Client: The target is the PH domain of human Pleckstrin homology domain-containing family A member 1: QNRICGFLDIEENENSGKFLRRYFILDTREDSFVWYMDNPQNLPSGSSRVGAIKLTYISKVSDATKLRPKAEFCFVMNAGMRKYFLQANDQQDLVEWVNVLNKAIK

The starting binder is this nanobody: EVQLVESGGGLVQPGGSLRLSCAASGFTFSSYAMSWVRQAPGKGLEWIGRITSGGMIIYNPSLESLVTISRDNSKNTLYLQMNSLRAEDTATYYCARAGSGFSDGVDGLDYWGQGTTVTVSS

Modelled complex:
């Protein structure tokens, strides 16, 4: 899989409990997981991405239900010393995102 | 009764853009993954991509630079945006509903529209 996309909610500041909706693009050819304020097609040309992580910096992706019980469909990415918590839109997408991200970081 | 009706096809010049729509009825659209599939004249089916009920999109790697899949659950409509079209993109484009499970490709698509024809020609 070269490109996998979709909206996820991300805890922007670690341990804040505040999740913000971003459009994520997983691109295995570019070794990247990047996110934007919206689908880039809806953004002005040249709009900056909100964040990016190289896949090689991600060591683990896992279900975070036990760590964030109040956050529905939550998973966590371990990137160096930081944990990024994200919410999928339903249970099936939680499973799929965790699976495709773990495939991509191997 | 499940119905899927594609529209927006037609003649377009090379390098052009086209947006296809698929109107869904007879089922809870927001609960189903949906796919776009195309068939060039005299060729087999080519899966374009899938969008899940939650909005996660998975593209056929060979087509990912040409297409963008989206959905509007409030309008029961699936979309395919195509840009920088080439003659080889001439095909009938089908909207299809995915059955249960997470399977890429044309296997597991249980209901299909009749298709809309896109012709890319000078």
């Amino acid at each position: 899989q070269n490109r996998i996309c979709g909206f996820l909610d991300i805890e922007e500041n670690e341990n804040s409990g505040k999740f913000l909706r971003r459009y994520f693009i997983l691109d295995t050819r570019e070794d990247s997981f990047v996110w934007y304020m919206d689908n880039p097609q809806n953004l002005p040309s040249g709009s900056s991405r909100v964040g990016a992580i190289k896949l090689t910096y991600i060591s683990k992706v896992s279900d975070a239900t036990k760590l964030r019980p109040k956050a529905e469909f939550c998973f966590v990415m371990n990137a160096g010393m930081r944990k990024y918590f994200l919410q999928a839109n339903d249970q099936q997408d939680l499973v799929e995102w965790v699976n495709v991200l773990n495939k991509a970081i191997k | 009764e499940v119905q899927l009706v594609e529209s927006g096809g037609g003649l377009v010049q090379p390098g052009g853009s086209l947006r296809l729509s698929c109107a869904a009825s007879g089922f809870t659209f927001s609960s189903y993954a949906m796919s776009w599939v195309r068939q060039a004249p005299g060729k087999g089916l080519e899966w374009i991509g899938r969008i899940t009920s939650g909005g996660m999109i998975i593209y056929n790697p060979s087509l990912e630079s040409l297409v963008t899949i989206s959905r509007d659950n409030s309008k029961n409509t699936l979309y395919l945006q195509m840009n920088s079209l080439r003659a080889e993109d001439t095909a009938t484009y089908y909207c299809a509903r995915a059955g249960s499970g997470f399977s890429d490709g044309v296997d597991g698509l249980d209901y299909w529209g009749q298709g809309t024809t896109v012709t890319v020609s000078s």

Where do they meet?

Consultant: The site combines the target's first strand, R3 to G6, a helix face from Q92 to K103, and nearby loop residues including N89 and D90. The binder's CDR2 lies across strand and helix, while CDR3 reaches the helix. Numbering is sequential along each chain, not by an antibody scheme. All structures and outcomes here are computed predictions, plausible but unconfirmed by measurement.

Client: The first trial makes the binder substitutions T52R and F102L. What happens?

Consultant: T52 in CDR2 hydrogen-bonds to target D93, and F102 in CDR3 rests against target Q92 and E96. The pair is predicted to impair binding severely. No reliable bound arrangement emerges, so contacts cannot show which substitution is responsible.

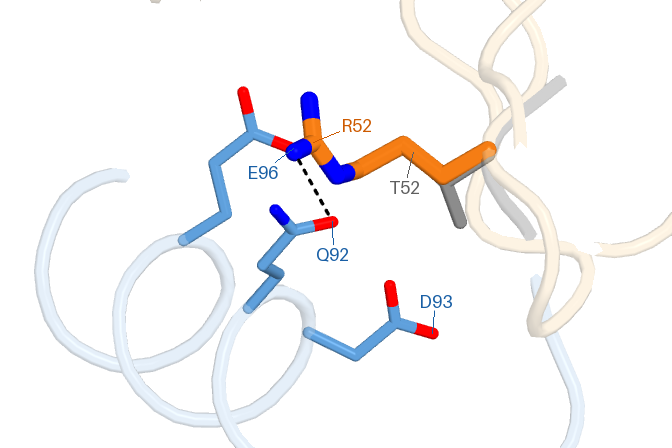
T52R beside target Q92, D93 and E96, with the old side chain gray, the new one orange and target residues blue. Here and below, any dashes link polar atoms that lie close in one sampled model; the discussion ignores those that don't recur across predictions.

Client: What about T52R with A98V, at a CDR3 position lacking steady target contact?

Consultant: The modelled interaction again gets much weaker, with no dependable placement, so the start remains the working design. Both trials share arginine at 52, which may be too bulky despite the acidic target residues nearby, though it is never tested alone.

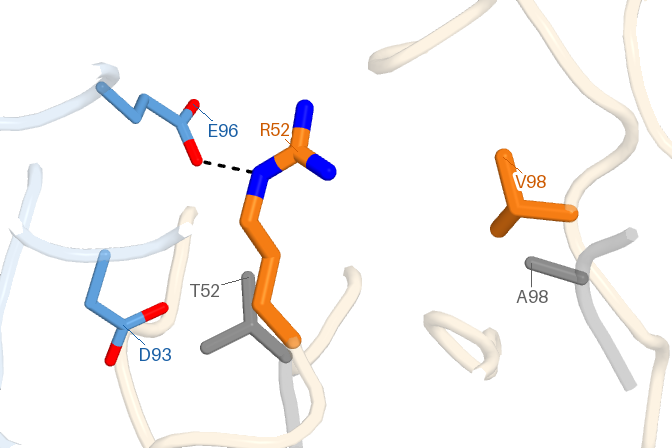
T52R and A98V, with target D93 and E96.

Client: Next come G101S and F102W, in CDR3.

Consultant: G101 has no regular partner, while F102 touches target Q92 and E96. Predicted binding is essentially unchanged, and neither substitution is kept. S101 finds no steady contact, and W102 retains only target Q92. Gains elsewhere, including a hydrogen bond from binder S53 to target Q92, may offset the lost bond from binder T68 to target Q41.

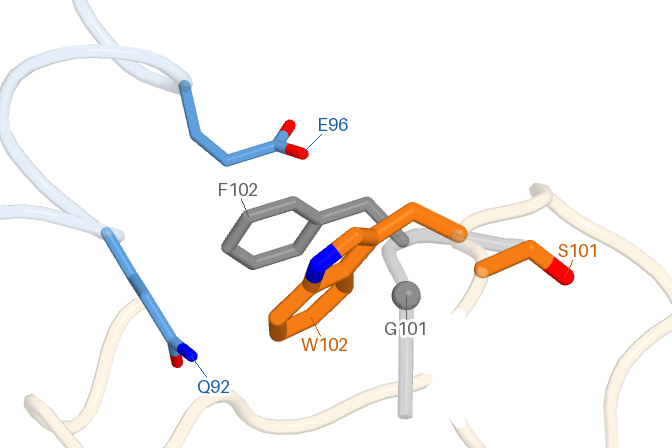
G101S and F102W, with target Q92 and E96.

Client: And T52G with M56L?

Consultant: T52 bonds to target D93, and M56 sits between strand and helix against target I4, E96, W97 and V100. This variant is expected to be a stronger binder and becomes the working design. G52 only grazes target E96, L56 keeps methionine's partners except V100, and binder S53 gains a hydrogen bond to target Q92. Leucine may fill this largely hydrophobic patch with less flexibility, or glycine may let the loop settle; their contributions cannot be separated.

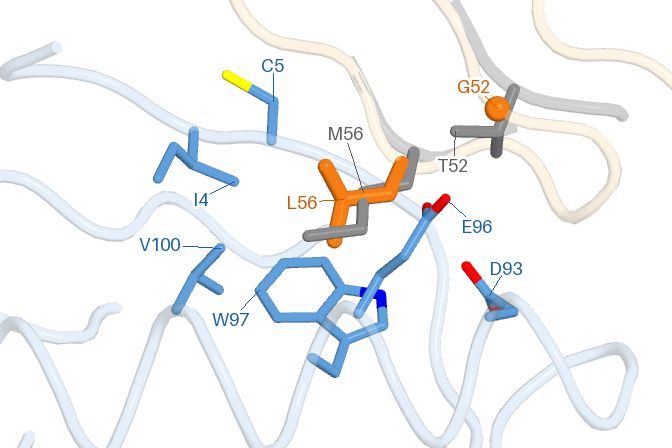
T52G and M56L, with target I4, C5, D93, E96, W97 and V100.

Client: What does G54F do on that background?

Consultant: G54 in CDR2 hydrogen-bonds through its backbone to target N89. With phenylalanine, the modelled interface deteriorates sharply, leaving no trustworthy pose. The ring probably lacks room, or the turn needs a backbone shape that favors glycine.

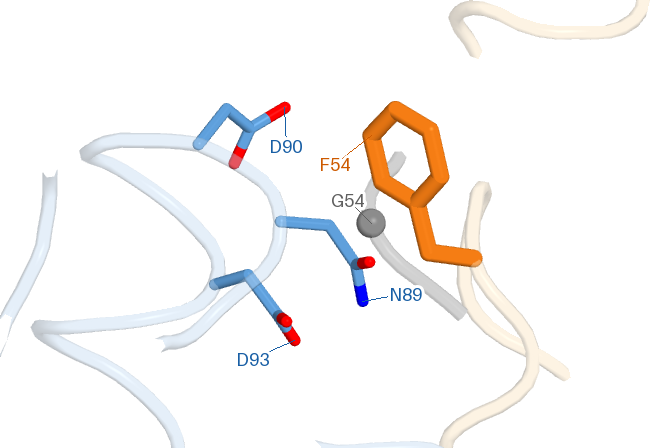
G54F, with target N89, D90 and D93.

Client: How about G54H with D104T?

Consultant: G54 holds that bond to target N89, while binder D104, initially bonded to target Q1, now has no steady partner. The pair is expected to reduce affinity greatly. The binder's placement becomes uncertain, and losing G54 is the likelier cause, given the previous trial.

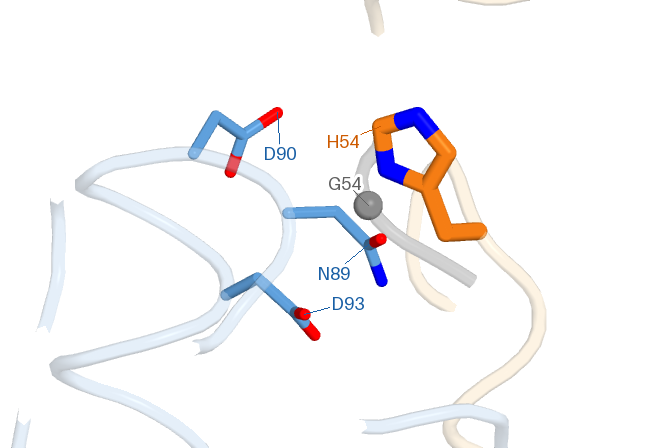
G54H, with target N89, D90 and D93.

Client: The next trial combines G101S and D104Q.

Consultant: Neither old residue consistently touches the target. The modelled interaction gets stronger, and both substitutions join the working design. S101 now lies against target Q92 and hydrogen-bonds to it, while Q104 stays free. A small hydroxyl group suits that amide, but G101S brought no gain alongside F102W, so removing the charge at 104 may also matter.

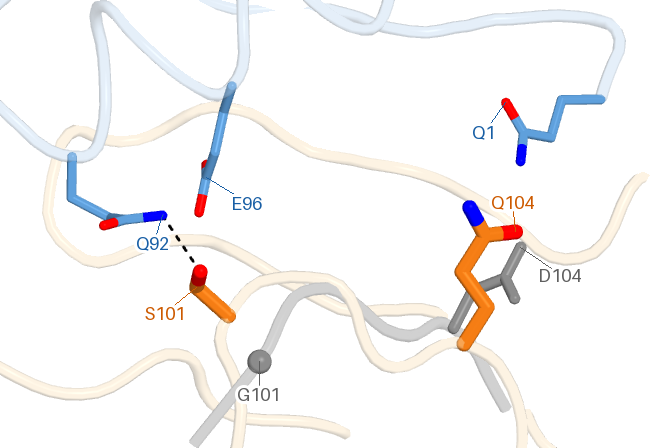
G101S and D104Q, with target Q1, Q92 and E96.

Client: What follows from I58F?

Consultant: I58 in CDR2 leans on target I4. The phenylalanine variant is expected to be a much weaker binder. Yet F58 touches target I4 and V100, binder E64 gains bonds to target R3 and R29, and binder F102 trades target N99 for Q92. These contacts do not explain the loss; perhaps the ring strains the neighboring backbone pairing between binder I57 and target C5.

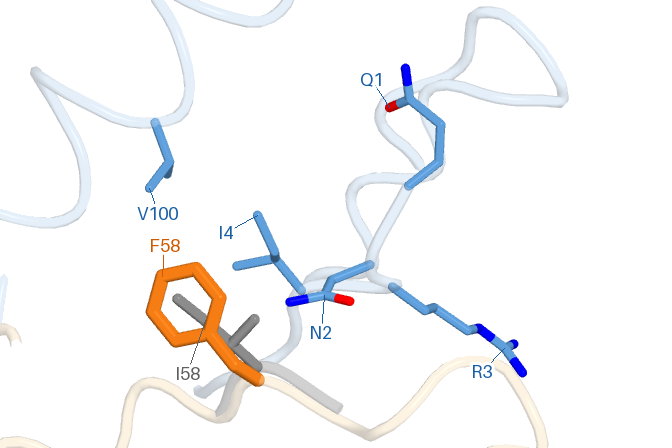
I58F, with target Q1, N2, R3, I4 and V100.

Client: And L56I with Q104N?

Consultant: L56 nestles against target I4, E96 and W97, and Q104 has no stable contact. Together the substitutions are predicted to impair binding. I56 keeps those partners and adds a backbone hydrogen bond to target D93, while N104 brushes target N2. Despite other gains, binder T68 loses target Q41 and binder F102 loses target N99. Isoleucine branches nearer the backbone and may fit less comfortably.

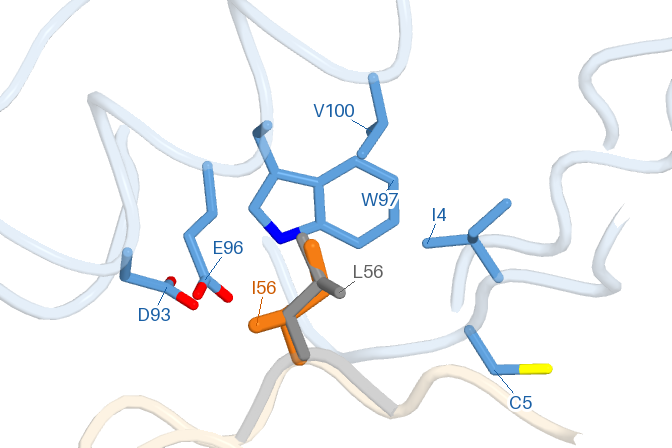
L56I, with target I4, D93, E96 and W97.

Client: What happens with G54Q and F102E?

Consultant: G54 bonds to target N89, and F102 now rests on target E96 and N99. The modelled interaction becomes far weaker, without a credible pose. This fits a need for glycine at 54, though glutamate at 102 could also repel target E96.

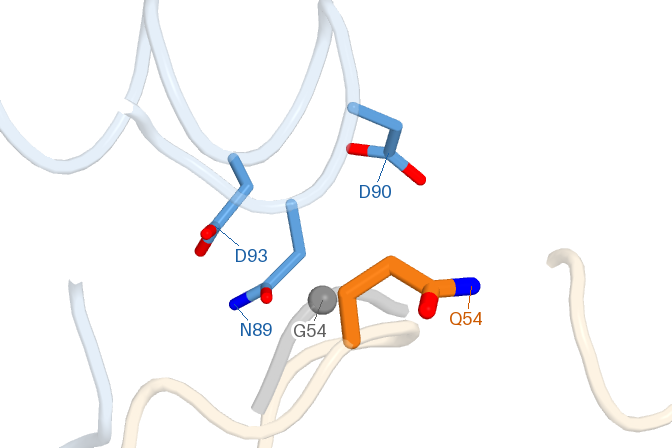
G54Q, with target N89, D90 and D93.

Client: Suppose L56I comes with F102Y.

Consultant: Beforehand, L56 contacts target I4, E96 and W97, and F102 contacts target E96 and N99. The modelled interface deteriorates. I56 again adds the backbone bond to target D93, and Y102 hydrogen-bonds to the backbone of target E96 but leaves N99. Isoleucine is the shared suspect, although never isolated, and extra hydrogen bonds evidently guarantee nothing.

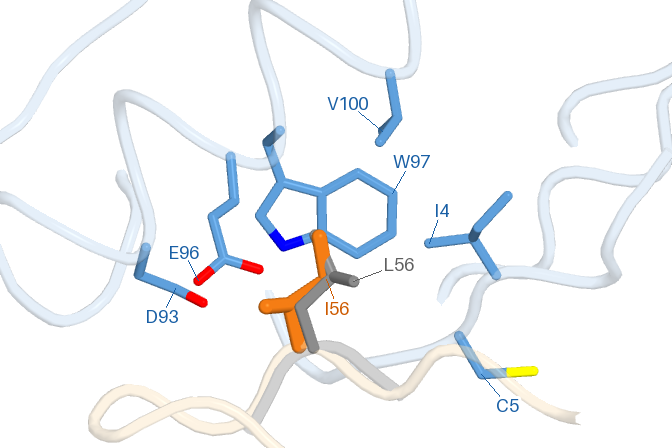
L56I, with target I4, C5, D93, E96, W97 and V100.

Client: What about G55Q alone?

Consultant: G55 in CDR2 lightly skims target C5, G6 and D93. Glutamine is expected to reduce affinity drastically, and no convincing complex results. This turn probably needs glycine's small size or backbone freedom here too.

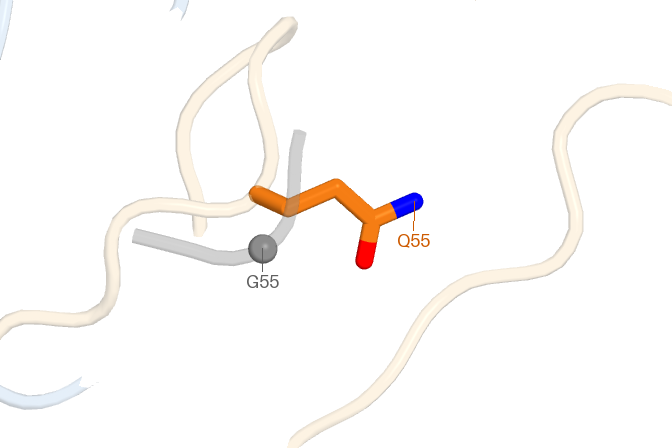
G55Q, with no target residue close enough to be drawn.

Client: Then L56M with F102D?

Consultant: L56 sits against target I4, E96 and W97, and F102 against target E96 and N99. The result is expected to be a weaker binder. M56 regains target V100, and D102 forms a salt bridge with target K103. That charge pair may not repay the lost aromatic packing, or methionine may suit the patch less well than leucine.

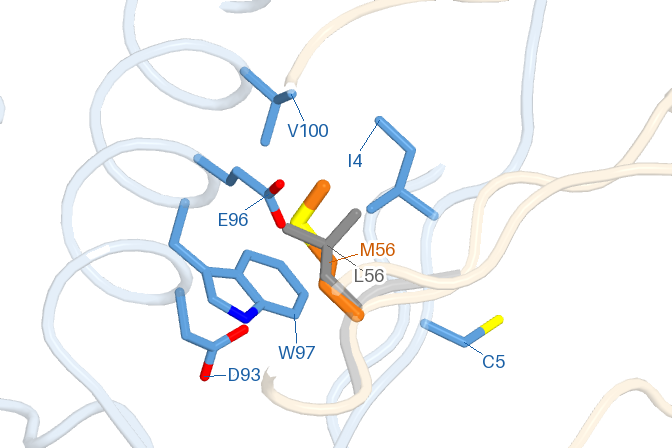
L56M, with target I4, E96, W97 and V100.

Client: And Q104T?

Consultant: Q104 has no lasting contact with the target. Threonine is predicted to improve binding slightly and enters the working design. It has no steady partner either, so contacts do not explain the gain; an effect on CDR3's shape is possible.

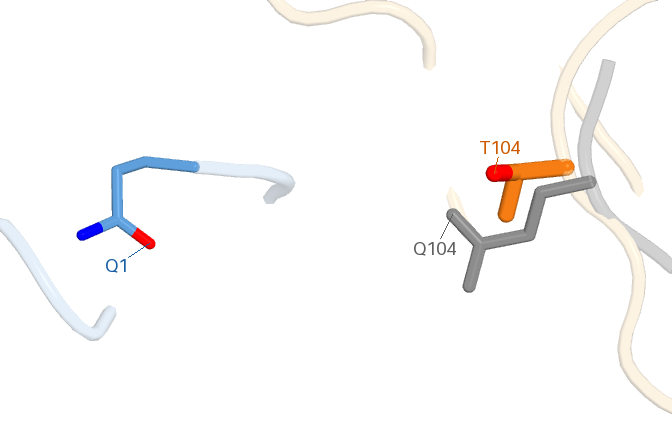
Q104T, with target Q1.

Client: Which design is best overall?

Consultant: The one carrying T52G, M56L, G101S and D104T, which is expected to be a far stronger binder than the start: EVQLVESGGGLVQPGGSLRLSCAASGFTFSSYAMSWVRQAPGKGLEWIGRIGSGGLIIYNPSLESLVTISRDNSKNTLYLQMNSLRAEDTATYYCARAGSSFSTGVDGLDYWGQGTTVTVSS

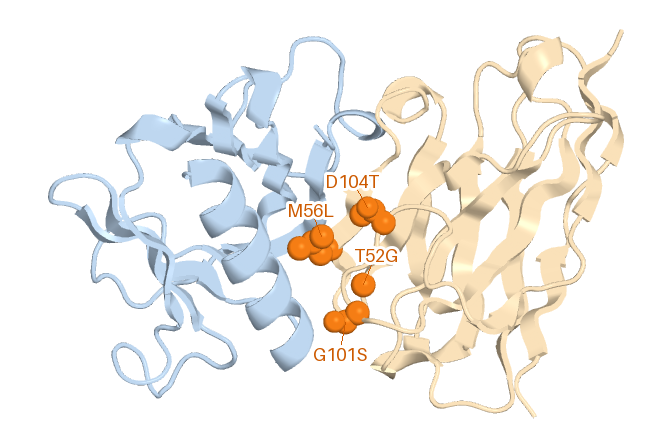
The whole final complex, with the target pale blue, the binder pale orange and side chains that differ from the start as orange spheres.

Client: So what does this target want from a binder?

Consultant: The predictions favor a close-fitting CDR2. Binder I57 and Y59 pair backbone to backbone with target C5 and R3, binder S53 and G54 hydrogen-bond to target D90 and N89, and binder R50 forms a salt bridge with target E96. Framework residues P61, E64 and T68 add contacts with target N2, R3 and Q41.

On the binder, they favor glycine at 54 and 55, isoleucine over phenylalanine at 58, and leucine at 56 against target I4 and W97, together with glycine at 52. In CDR3 they favor a small polar serine at 101 beside target Q92, phenylalanine at 102 along the helix, and neutral threonine at 104.

They argue against large side chains in the glycine turn and, less certainly because these substitutions came in pairs, against arginine at 52, isoleucine at 56 and acids at 102. Fit appears to matter more here than added contacts.